# An antibody Fv against an Asp23/Gls24 family protein

A tryptophan, set in a loop near a short stretch of β-strand, was the most distinctive residue of the site. The target was an Asp23/Gls24 family envelope stress response protein from Micrococcales, possibly a single domain of it. All structures and binding outcomes here came from computation, and none was measured.

Target sequence: MERIATIAASEVEGVVNTGSGLNQVMGHRYPKADATMAGDRCRIHVEIAIAWPHPLGQVCRQVRDEVRHRVTNLVDLHVDAVDVTAAKVVHVPEPKQKRVQ

Starting Fv: VH: EVQLVESGGGVVQPGRSLRLSCAASGFTFDDYEMHWVRQAPGKGLEWVAVIGEGGSFKYYADSVKGRFTISRDNSKSTLYLQMNNLRAEDTAVYYCARMLKPEPGELIEYGVYLDYWGQGTLVTVSS VL: QSVLTQPPSVSAAPGQKVTISCSGSSSIFSNLGVSWYQQLPGTAPKLLIYDDNKRPSGIPDRFSGSKSGTSATLGITGLQTGDEADYYCGTWDYSTNSGVFGGGTKLTVL

Here is the predicted structure of the unmutated complex.
Amino acid sequence: MERIATIAASEVEGVVNTGSGLNQVMGHRYPKADATMAGDRCRIHVEIAIAWPHPLGQVCRQVRDEVRHRVTNLVDLHVDAVDVTAAKVVHVPEPKQKRVQ
Amino acid sequence: EVQLVESGGGVVQPGRSLRLSCAASGFTFDDYEMHWVRQAPGKGLEWVAVIGEGGSFKYYADSVKGRFTISRDNSKSTLYLQMNNLRAEDTAVYYCARMLKPEPGELIEYGVYLDYWGQGTLVTVSS
Amino acid sequence: QSVLTQPPSVSAAPGQKVTISCSGSSSIFSNLGVSWYQQLPGTAPKLLIYDDNKRPSGIPDRFSGSKSGTSATLGITGLQTGDEADYYCGTWDYSTNSGVFGGGTKLTVL
């Protein structure tokens, strides 16, 4: 379940995966997920790193929705809550690219 | 090496306009966020504005919103600050500054990390 | 705009260590990095520290930075008379989408 949540979070645009072979100057691996179980019910907390200049609130909402959707579809559990924390806002080097026309 | 040279400062009356320029050389200008920072005589630093690498975002200090416009021309490696409706409180040395770019593969927290600064250009707003 | 608070002045003798504090709210320091600048009289500021504790190339290791909770600290060891300057902390304020600097600290080397 926690692995499903971290994978779902990592696929949202603007979420950075700090453990994917990049230098871990942040001291933590993101995304990071913790789940609390009670019978057939769960609560999930996800911590993410967001790439500047992506909008923090919008990214957090998208992560919440994607995690809830993925866990509900793959693990027959009632998801009581998905809480998302933007633990870091990171400056990732942009690849050189032309302006959008 | 890396150089930032501001120009366009001068003495103007309140309500008038000035356009500052910052000529950049010694680095790939297109790859860097650029900032304006000002310092009133005998005072501390005040952040003014930022523009993204391709102009994709612009942010302003509340004290200048609606009056100042940051822009860039990447083909000329030049940063601009259009200053309209100038007030006495805008009297300052205006610095052009470059935002530090992380090394490839380096992850740093976002912040204001101005690694190169120009010499500044003085703007004096007085009647 | 959020205010970063620095002591107005600090002093120490050559060879000694000094620290300069920068206090802010937890909302400023929780997920955004701090920078430190030295401004010698009559010159533009110079970046000393970025990302809380990193030194740009050419900054000696007697300059150090740290951040904890609502406070950031610049440390300077082996003080030299050439270190006499104004020192500023800076960061991004996500709540106002603006940069912010502390009020500055004048370092006097006795």

Numbering ran sequentially along each chain rather than by an antibody scheme. Binder residues are marked VH or VL, and unmarked residues belong to the target. At each step, a script made substitutions in the baseline, the best design up to that point.

## Trp52 and the C-terminal loop

Step 1. With VH p.Lys101Arg in place, the target was predicted to be engaged better than by the starting design. The lysine, in CDR-H3, had made no steady contact. The arginine lay against Pro93 and Lys96 and hydrogen-bonded to the backbone of Glu94, while VH Asp31 gained a salt bridge to Lys96. The reach and broad hydrogen-bonding tip of arginine probably outweighed its proximity to the positive Lys96. This variant became the baseline.

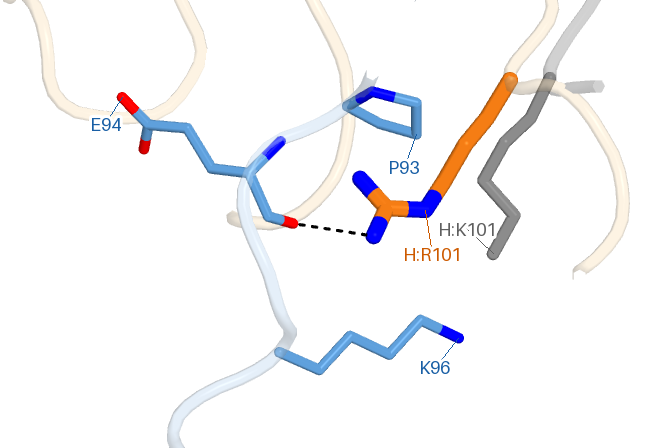
VH p.Lys101Arg beside Pro93, Glu94 and Lys96, with the old side chain in gray, the new one in orange and target residues in blue. These views use one predicted model apiece and draw its polar contacts as dashes; a bond that most other predictions lack is treated as absent in the text.

Step 2. For VH p.Phe57Leu with VL p.Tyr94Lys, the computed result was far weaker binding. VH Phe57 had rested on Trp52 and Pro53. VL Tyr94 had touched Trp52, Leu56 and Val89 and hydrogen-bonded to the His54 backbone. The variant could not be placed reliably on the target. Losing aromatic surface or bringing a charge to a hydrophobic patch could each have been responsible, and the pair was dropped.

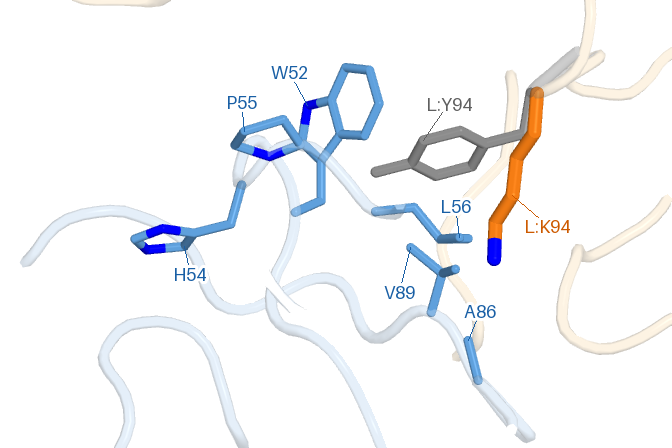
VL p.Tyr94Lys near Trp52, His54, Leu56 and Val89, with the variant laid onto the earlier design's pose.

Step 3. Once VH p.Met99Lys was introduced, the Fv became a far weaker binder in the model. The methionine had lain against His91, and with lysine no trustworthy binding arrangement emerged. The side chains are similar in length, so the likely cost was a charge in a sheltered spot at the base of CDR-H3. Methionine stayed.

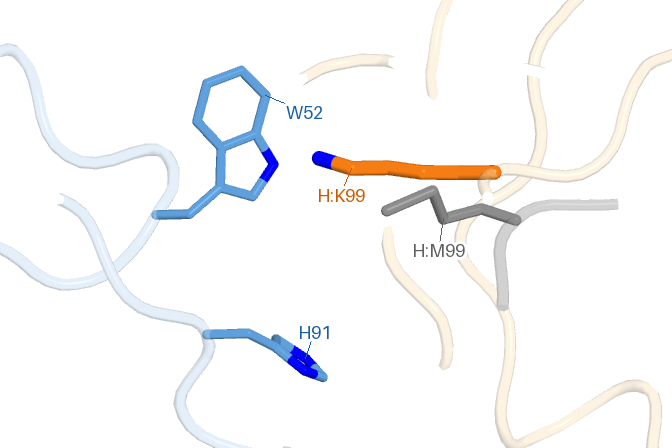
VH p.Met99Lys with the target's Trp52 and His91.

Step 4. Following VH p.Asp31Tyr and VH p.Pro102Phe, the Fv was expected to bind more weakly. The tyrosine still touched Lys96 but could not form the aspartate's salt bridge. The proline had fitted against His91 and Pro93, whereas the phenylalanine found no stable partner. VH Phe57 and VH Tyr59 also lost Trp52, and VH Met99 lost His91, suggesting that the disturbance spread. Neither substitution was kept.

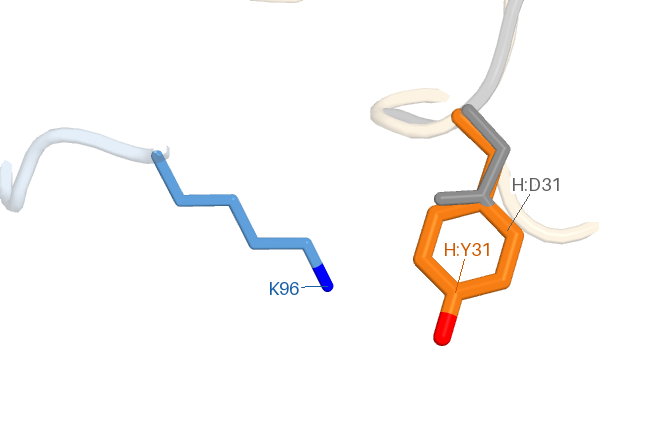
VH p.Asp31Tyr beside Lys96, with the old binder laid onto the new pose.

## The Lys88 strand and its flanks

Step 5. The model indicated that taking on VH p.Glu109Leu and VL p.Asn31Ile would improve binding. At VH 109, leucine gave up the salt bridge to Lys88 but stayed against that residue and reached Met26. At VL 31, isoleucine lost a hydrogen bond to the Ala86 backbone, retained the Lys88 contact and the backbone bond to Val89, and added nonpolar contact with Val89. A repulsion between VH Glu53 and Glu94 also disappeared. Hydrophobic cover seemed to suit this strand, though the credit could not be divided. Both substitutions entered the baseline.

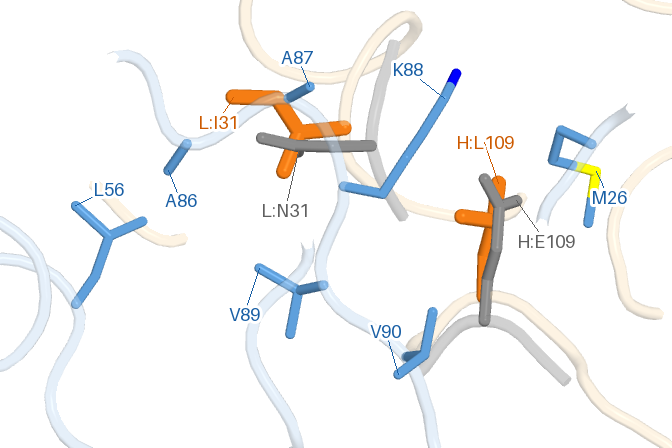
VL p.Asn31Ile and VH p.Glu109Leu around Met26, Ala86, Lys88 and Val89.

Step 6. The variant carrying VH p.Tyr59Ser and VH p.Gly105Leu was predicted to be destabilizing for binding. The serine no longer reached Trp52, and the hydrogen bonds from VH Glu33 and VH Tyr110 to that residue vanished. VH Glu53 again came close to Glu94. The leucine found Leu22, which the glycine had not touched, but this peripheral gain apparently did not offset the losses. The baseline was unchanged.

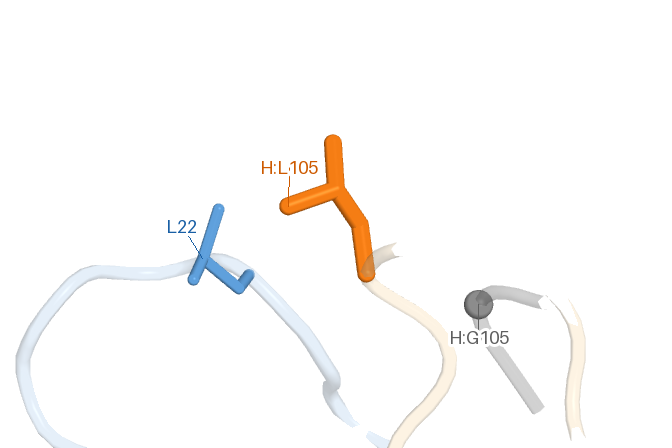
VH p.Gly105Leu beside the target's Leu22.

Step 7. With VH p.Leu107Ile and VL p.Trp92Tyr in place, modelled engagement was worse than the baseline's. The isoleucine kept the leucine's contact with Val90 and added Leu22 and Asn23, and the smaller ring at VL 92 still met Trp52. However, VH Met99 lost His91, VH Arg101 lost Pro93 and VH Leu109 lost Met26. CDR-H3 may have seated less well overall, and the pair was discarded.

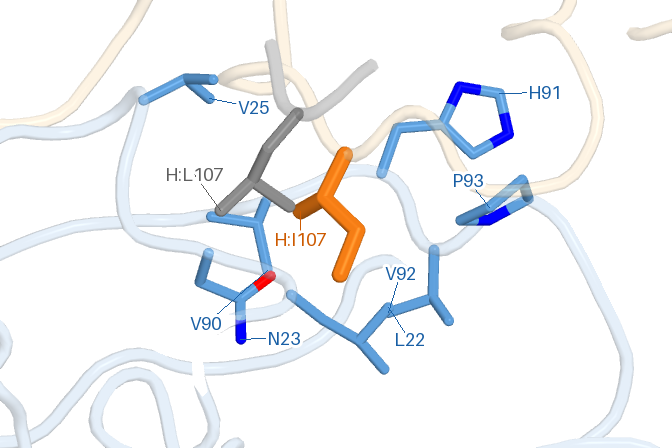
VH p.Leu107Ile among Leu22, Asn23, Val25 and Val90.

Step 8. Tighter binding was computed for the combination of VH p.Pro104Glu, VL p.Leu32Phe and VL p.Tyr94Ser. VH 104 had no steady contact before or after, and VL Phe32 lay against Val89 as the leucine had. VL Ser94 only grazed Leu56, giving up the tyrosine's contacts with Trp52 and Val89 and its bond to the His54 backbone. The contacts did not explain the gain, although VL Tyr94 was evidently dispensable in this setting. All three were carried forward.

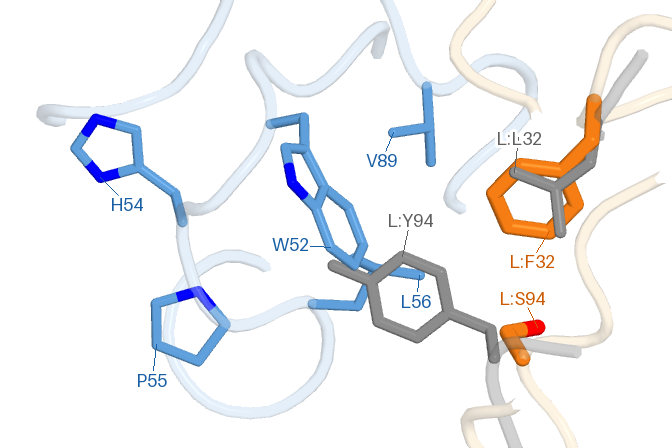
VL p.Tyr94Ser and VL p.Leu32Phe near Trp52, Leu56 and Val89.

## Around Val89

Step 9. Once VH p.Tyr110Phe was introduced, the Fv was predicted to be neither a tighter nor a weaker binder. Like the tyrosine, the phenylalanine sat against Trp52, Val89 and His91 and made a backbone hydrogen bond with Val89. The hydroxyl therefore appeared to add little. The baseline retained tyrosine.

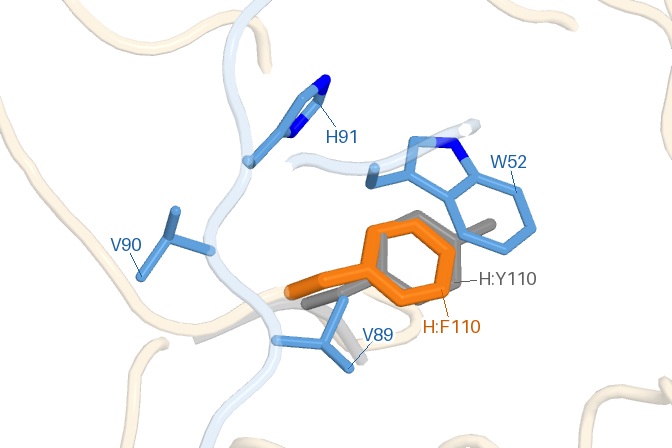
VH p.Tyr110Phe among Trp52, Val89 and His91.

Step 10. Following VH p.Tyr110Gly, the modelled Fv bound more weakly. The backbone bond to Val89 survived, but the ring's contacts were gone. VH Phe57 and VH Tyr59 also left Trp52, and VH Met99 left His91. In exchange, VH Tyr59 bonded to the Pro53 backbone, VL Ile31 reached Leu56 and VL Phe32 reached Trp52. Together with step 9, this suggested that the ring filled a space its neighbours could not make up for. Glycine was not adopted.

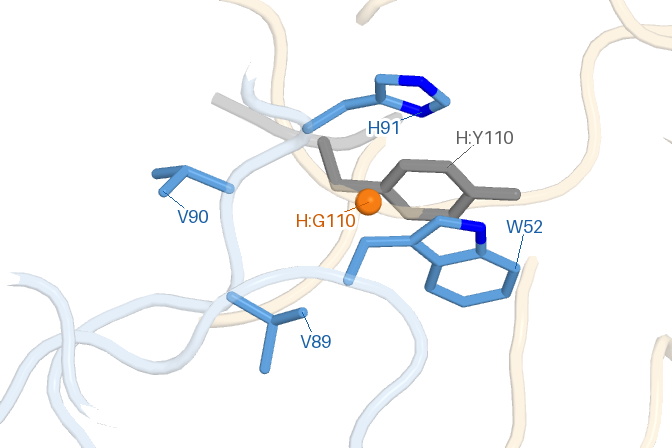
VH p.Tyr110Gly with Trp52, Val89, Val90 and His91.

Step 11. Taking on VL p.Ile31Pro would, by prediction, leave binding about the same. Proline lost the isoleucine's side-chain contact with Val89 but still touched Lys88, and VL Ser30 gained a hydrogen bond to the Ala87 backbone. The backbone bond to Val89 persisted, presumably through the binder's carbonyl, since proline has no amide hydrogen. Isoleucine remained in the baseline.

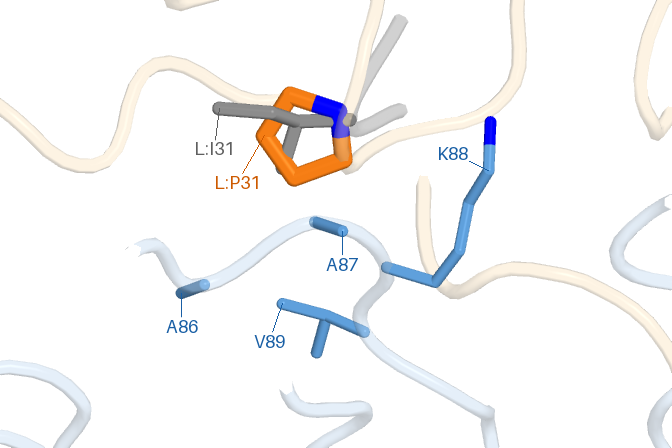
VL p.Ile31Pro along Ala86, Ala87, Lys88 and Val89.

## The CDR loops across the strand and its surroundings

Step 12. The variant combining VH p.Arg101Lys, VH p.Ile108Gly and VL p.Ile31Tyr was computed to be strongly destabilizing for binding. The lysine made none of the arginine's contacts, and the glycine lost the isoleucine's contact and backbone bond with His91. The tyrosine moved to Leu56 and Ala86, abandoning Lys88 and the backbone bond to Val89. The Fv shifted, and new polar links, including a salt bridge from VH Asp30 to Arg99, did not compensate. Losing backbone pairing in both chains plausibly contributed. The set was rejected.

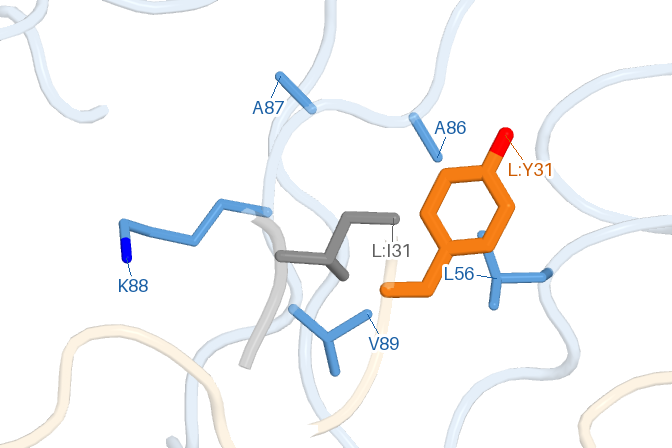
VL p.Ile31Tyr with Leu56, Ala86, Lys88 and Val89.

Step 13. With VH p.Asp31Gly and VH p.Tyr110Ile in place, predicted engagement was far worse than the baseline's. The aspartate had touched Lys96 and, in this baseline, formed a salt bridge with Arg99, while the tyrosine had spanned Trp52, Val89 and His91. The variant yielded no dependable placement. A branched side chain may have been a poor replacement for the flat ring, but the missing charge could also have mattered. Neither was retained.

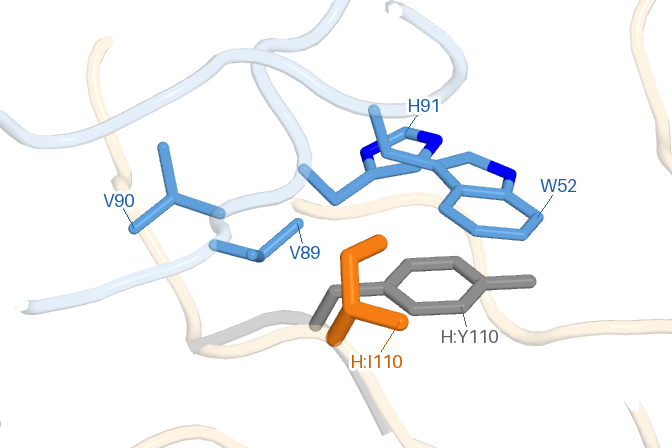
VH p.Tyr110Ile beside Trp52, Val89 and His91.

Step 14. Essentially unaltered binding was computed for VH p.Leu109Ile. The isoleucine stayed against Lys88 but lacked the leucine's contact with Met26. That contact thus seemed minor, and either aliphatic shape served. Leucine was kept.

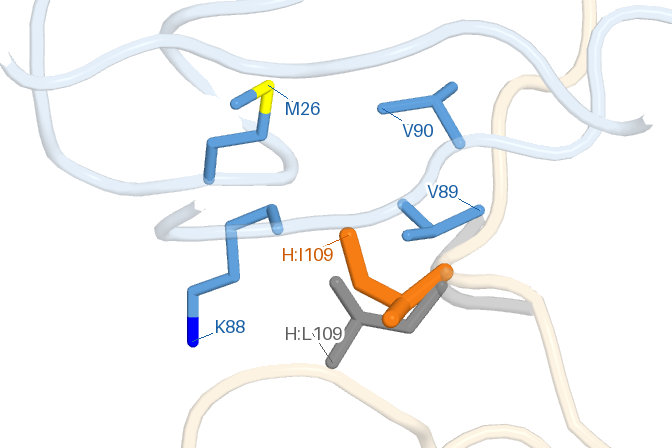
VH p.Leu109Ile near Met26 and Lys88.

Step 15. Once VH p.Tyr59Met, VH p.Leu100Ser and VH p.Glu103Trp were introduced, the Fv became a far weaker predicted binder. The methionine lost the tyrosine's hold on Trp52, the serine lost a marginal touch on His91, and the tryptophan, like the glutamate, met nothing steadily. The Fv moved, separating VH Phe57 from Trp52, VH Met99 from His91 and VH Arg101 from Pro93, despite new polar bonds to His91 and Lys96. As in step 6, removal of the VH 59 ring was a suspect but was not isolated. The baseline stood.

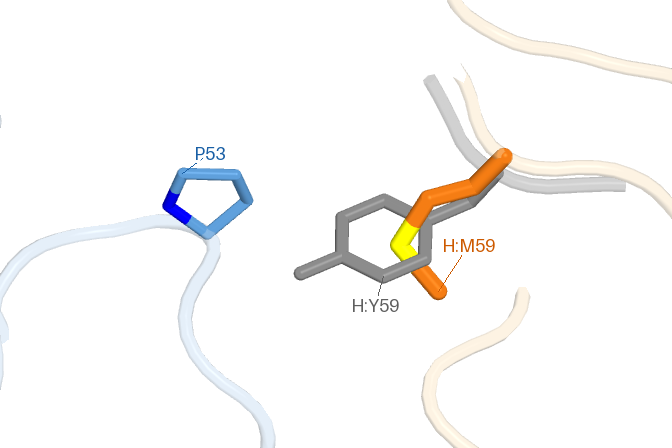
VH p.Tyr59Met near Pro53, with the old binder laid onto the new pose.

Step 16. Following VL p.Ile31Ala, the Fv was expected to bind about as strongly as before. Alanine shed the side-chain contacts with Lys88 and Val89 but preserved the backbone bond to Val89, and VH Asp30 gained a salt bridge to Arg99. As with proline, the main chain appeared to matter more here than the side chain. Alanine was not carried forward.

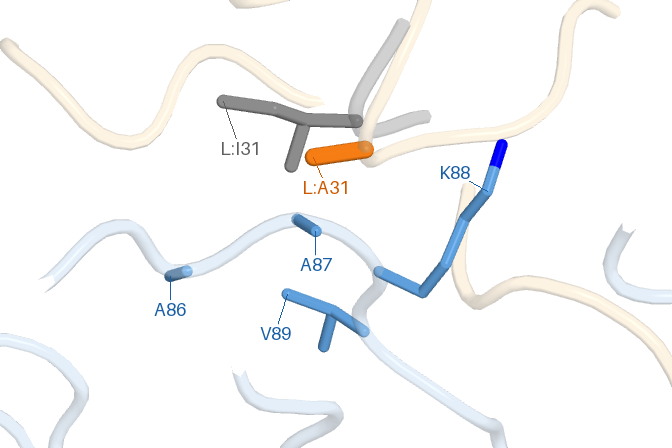
VL p.Ile31Ala beside Ala87, Lys88 and Val89.

Step 17. Taking on VH p.Glu33Phe, VH p.Tyr110Met and VL p.Ile31Phe would, in the model, bring a large loss of binding. VH Phe33 touched Trp52 and His91 but lacked the glutamate's hydrogen bond to Trp52. VH Met110 kept Trp52 and Val89 while trading His91 for Val90, and VL Phe31 turned from Lys88 and Val89 to Ala87. Both backbone bonds to Val89 survived, so these alone were evidently insufficient. VH Phe57 lost Trp52, hinting at a disturbed fit around the tryptophan. The variant was set aside.

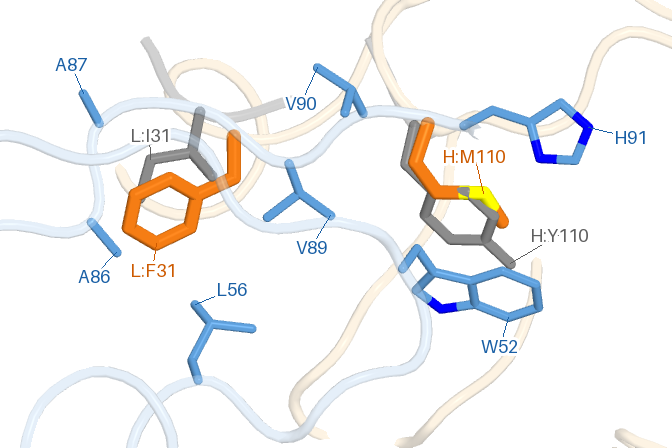
VH p.Tyr110Met and VL p.Ile31Phe near Trp52, Ala87, Val89, Val90 and His91.

## The final complex

The best design was the baseline from step 8, carrying VH p.Lys101Arg, p.Pro104Glu and p.Glu109Leu, and VL p.Asn31Ile, p.Leu32Phe and p.Tyr94Ser. It was predicted to bind far better than the starting Fv, with moderate confidence in the modelled interface.

Final Fv: VH: EVQLVESGGGVVQPGRSLRLSCAASGFTFDDYEMHWVRQAPGKGLEWVAVIGEGGSFKYYADSVKGRFTISRDNSKSTLYLQMNNLRAEDTAVYYCARMLRPEEGELILYGVYLDYWGQGTLVTVSS VL: QSVLTQPPSVSAAPGQKVTISCSGSSSIFSIFGVSWYQQLPGTAPKLLIYDDNKRPSGIPDRFSGSKSGTSATLGITGLQTGDEADYYCGTWDSSTNSGVFGGGTKLTVL

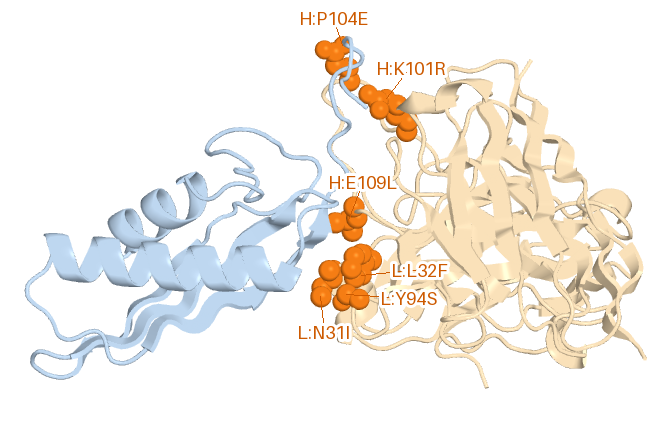
The whole final complex, with the target in pale blue, the binder in pale orange and side chains that differ from the start as orange spheres.

## What the target wanted from a binder

The predictions favored an aromatic surround for Trp52, supplied by VH Phe57, VH Tyr59, VH Tyr110 and VL Trp92, with a hydrogen bond from VH Glu33. VH 110 was best served by a ring, either tyrosine or phenylalanine. Support for the other residues in this group came only from combined substitutions.

Along the strand, they favored backbone pairing of VH 110 and VL 31 with Val89, and of VH 108 with His91. Leucine or isoleucine suited VH 109 beside Lys88, where a salt bridge was unnecessary. VL 31 accepted isoleucine, proline or alanine. From His91 onward, the preferred arrangement had methionine at VH 99, proline at VH 102, arginine rather than lysine at VH 101, and aspartate at VH 31 facing Lys96 and Arg99.

The clearest things to avoid, by prediction, were lysine at VH 99 and removal of the VH 110 ring. Aromatic residues at VL 31 appeared only in much poorer combinations, and added peripheral contacts did not rescue variants that loosened the hold on Trp52 or His91.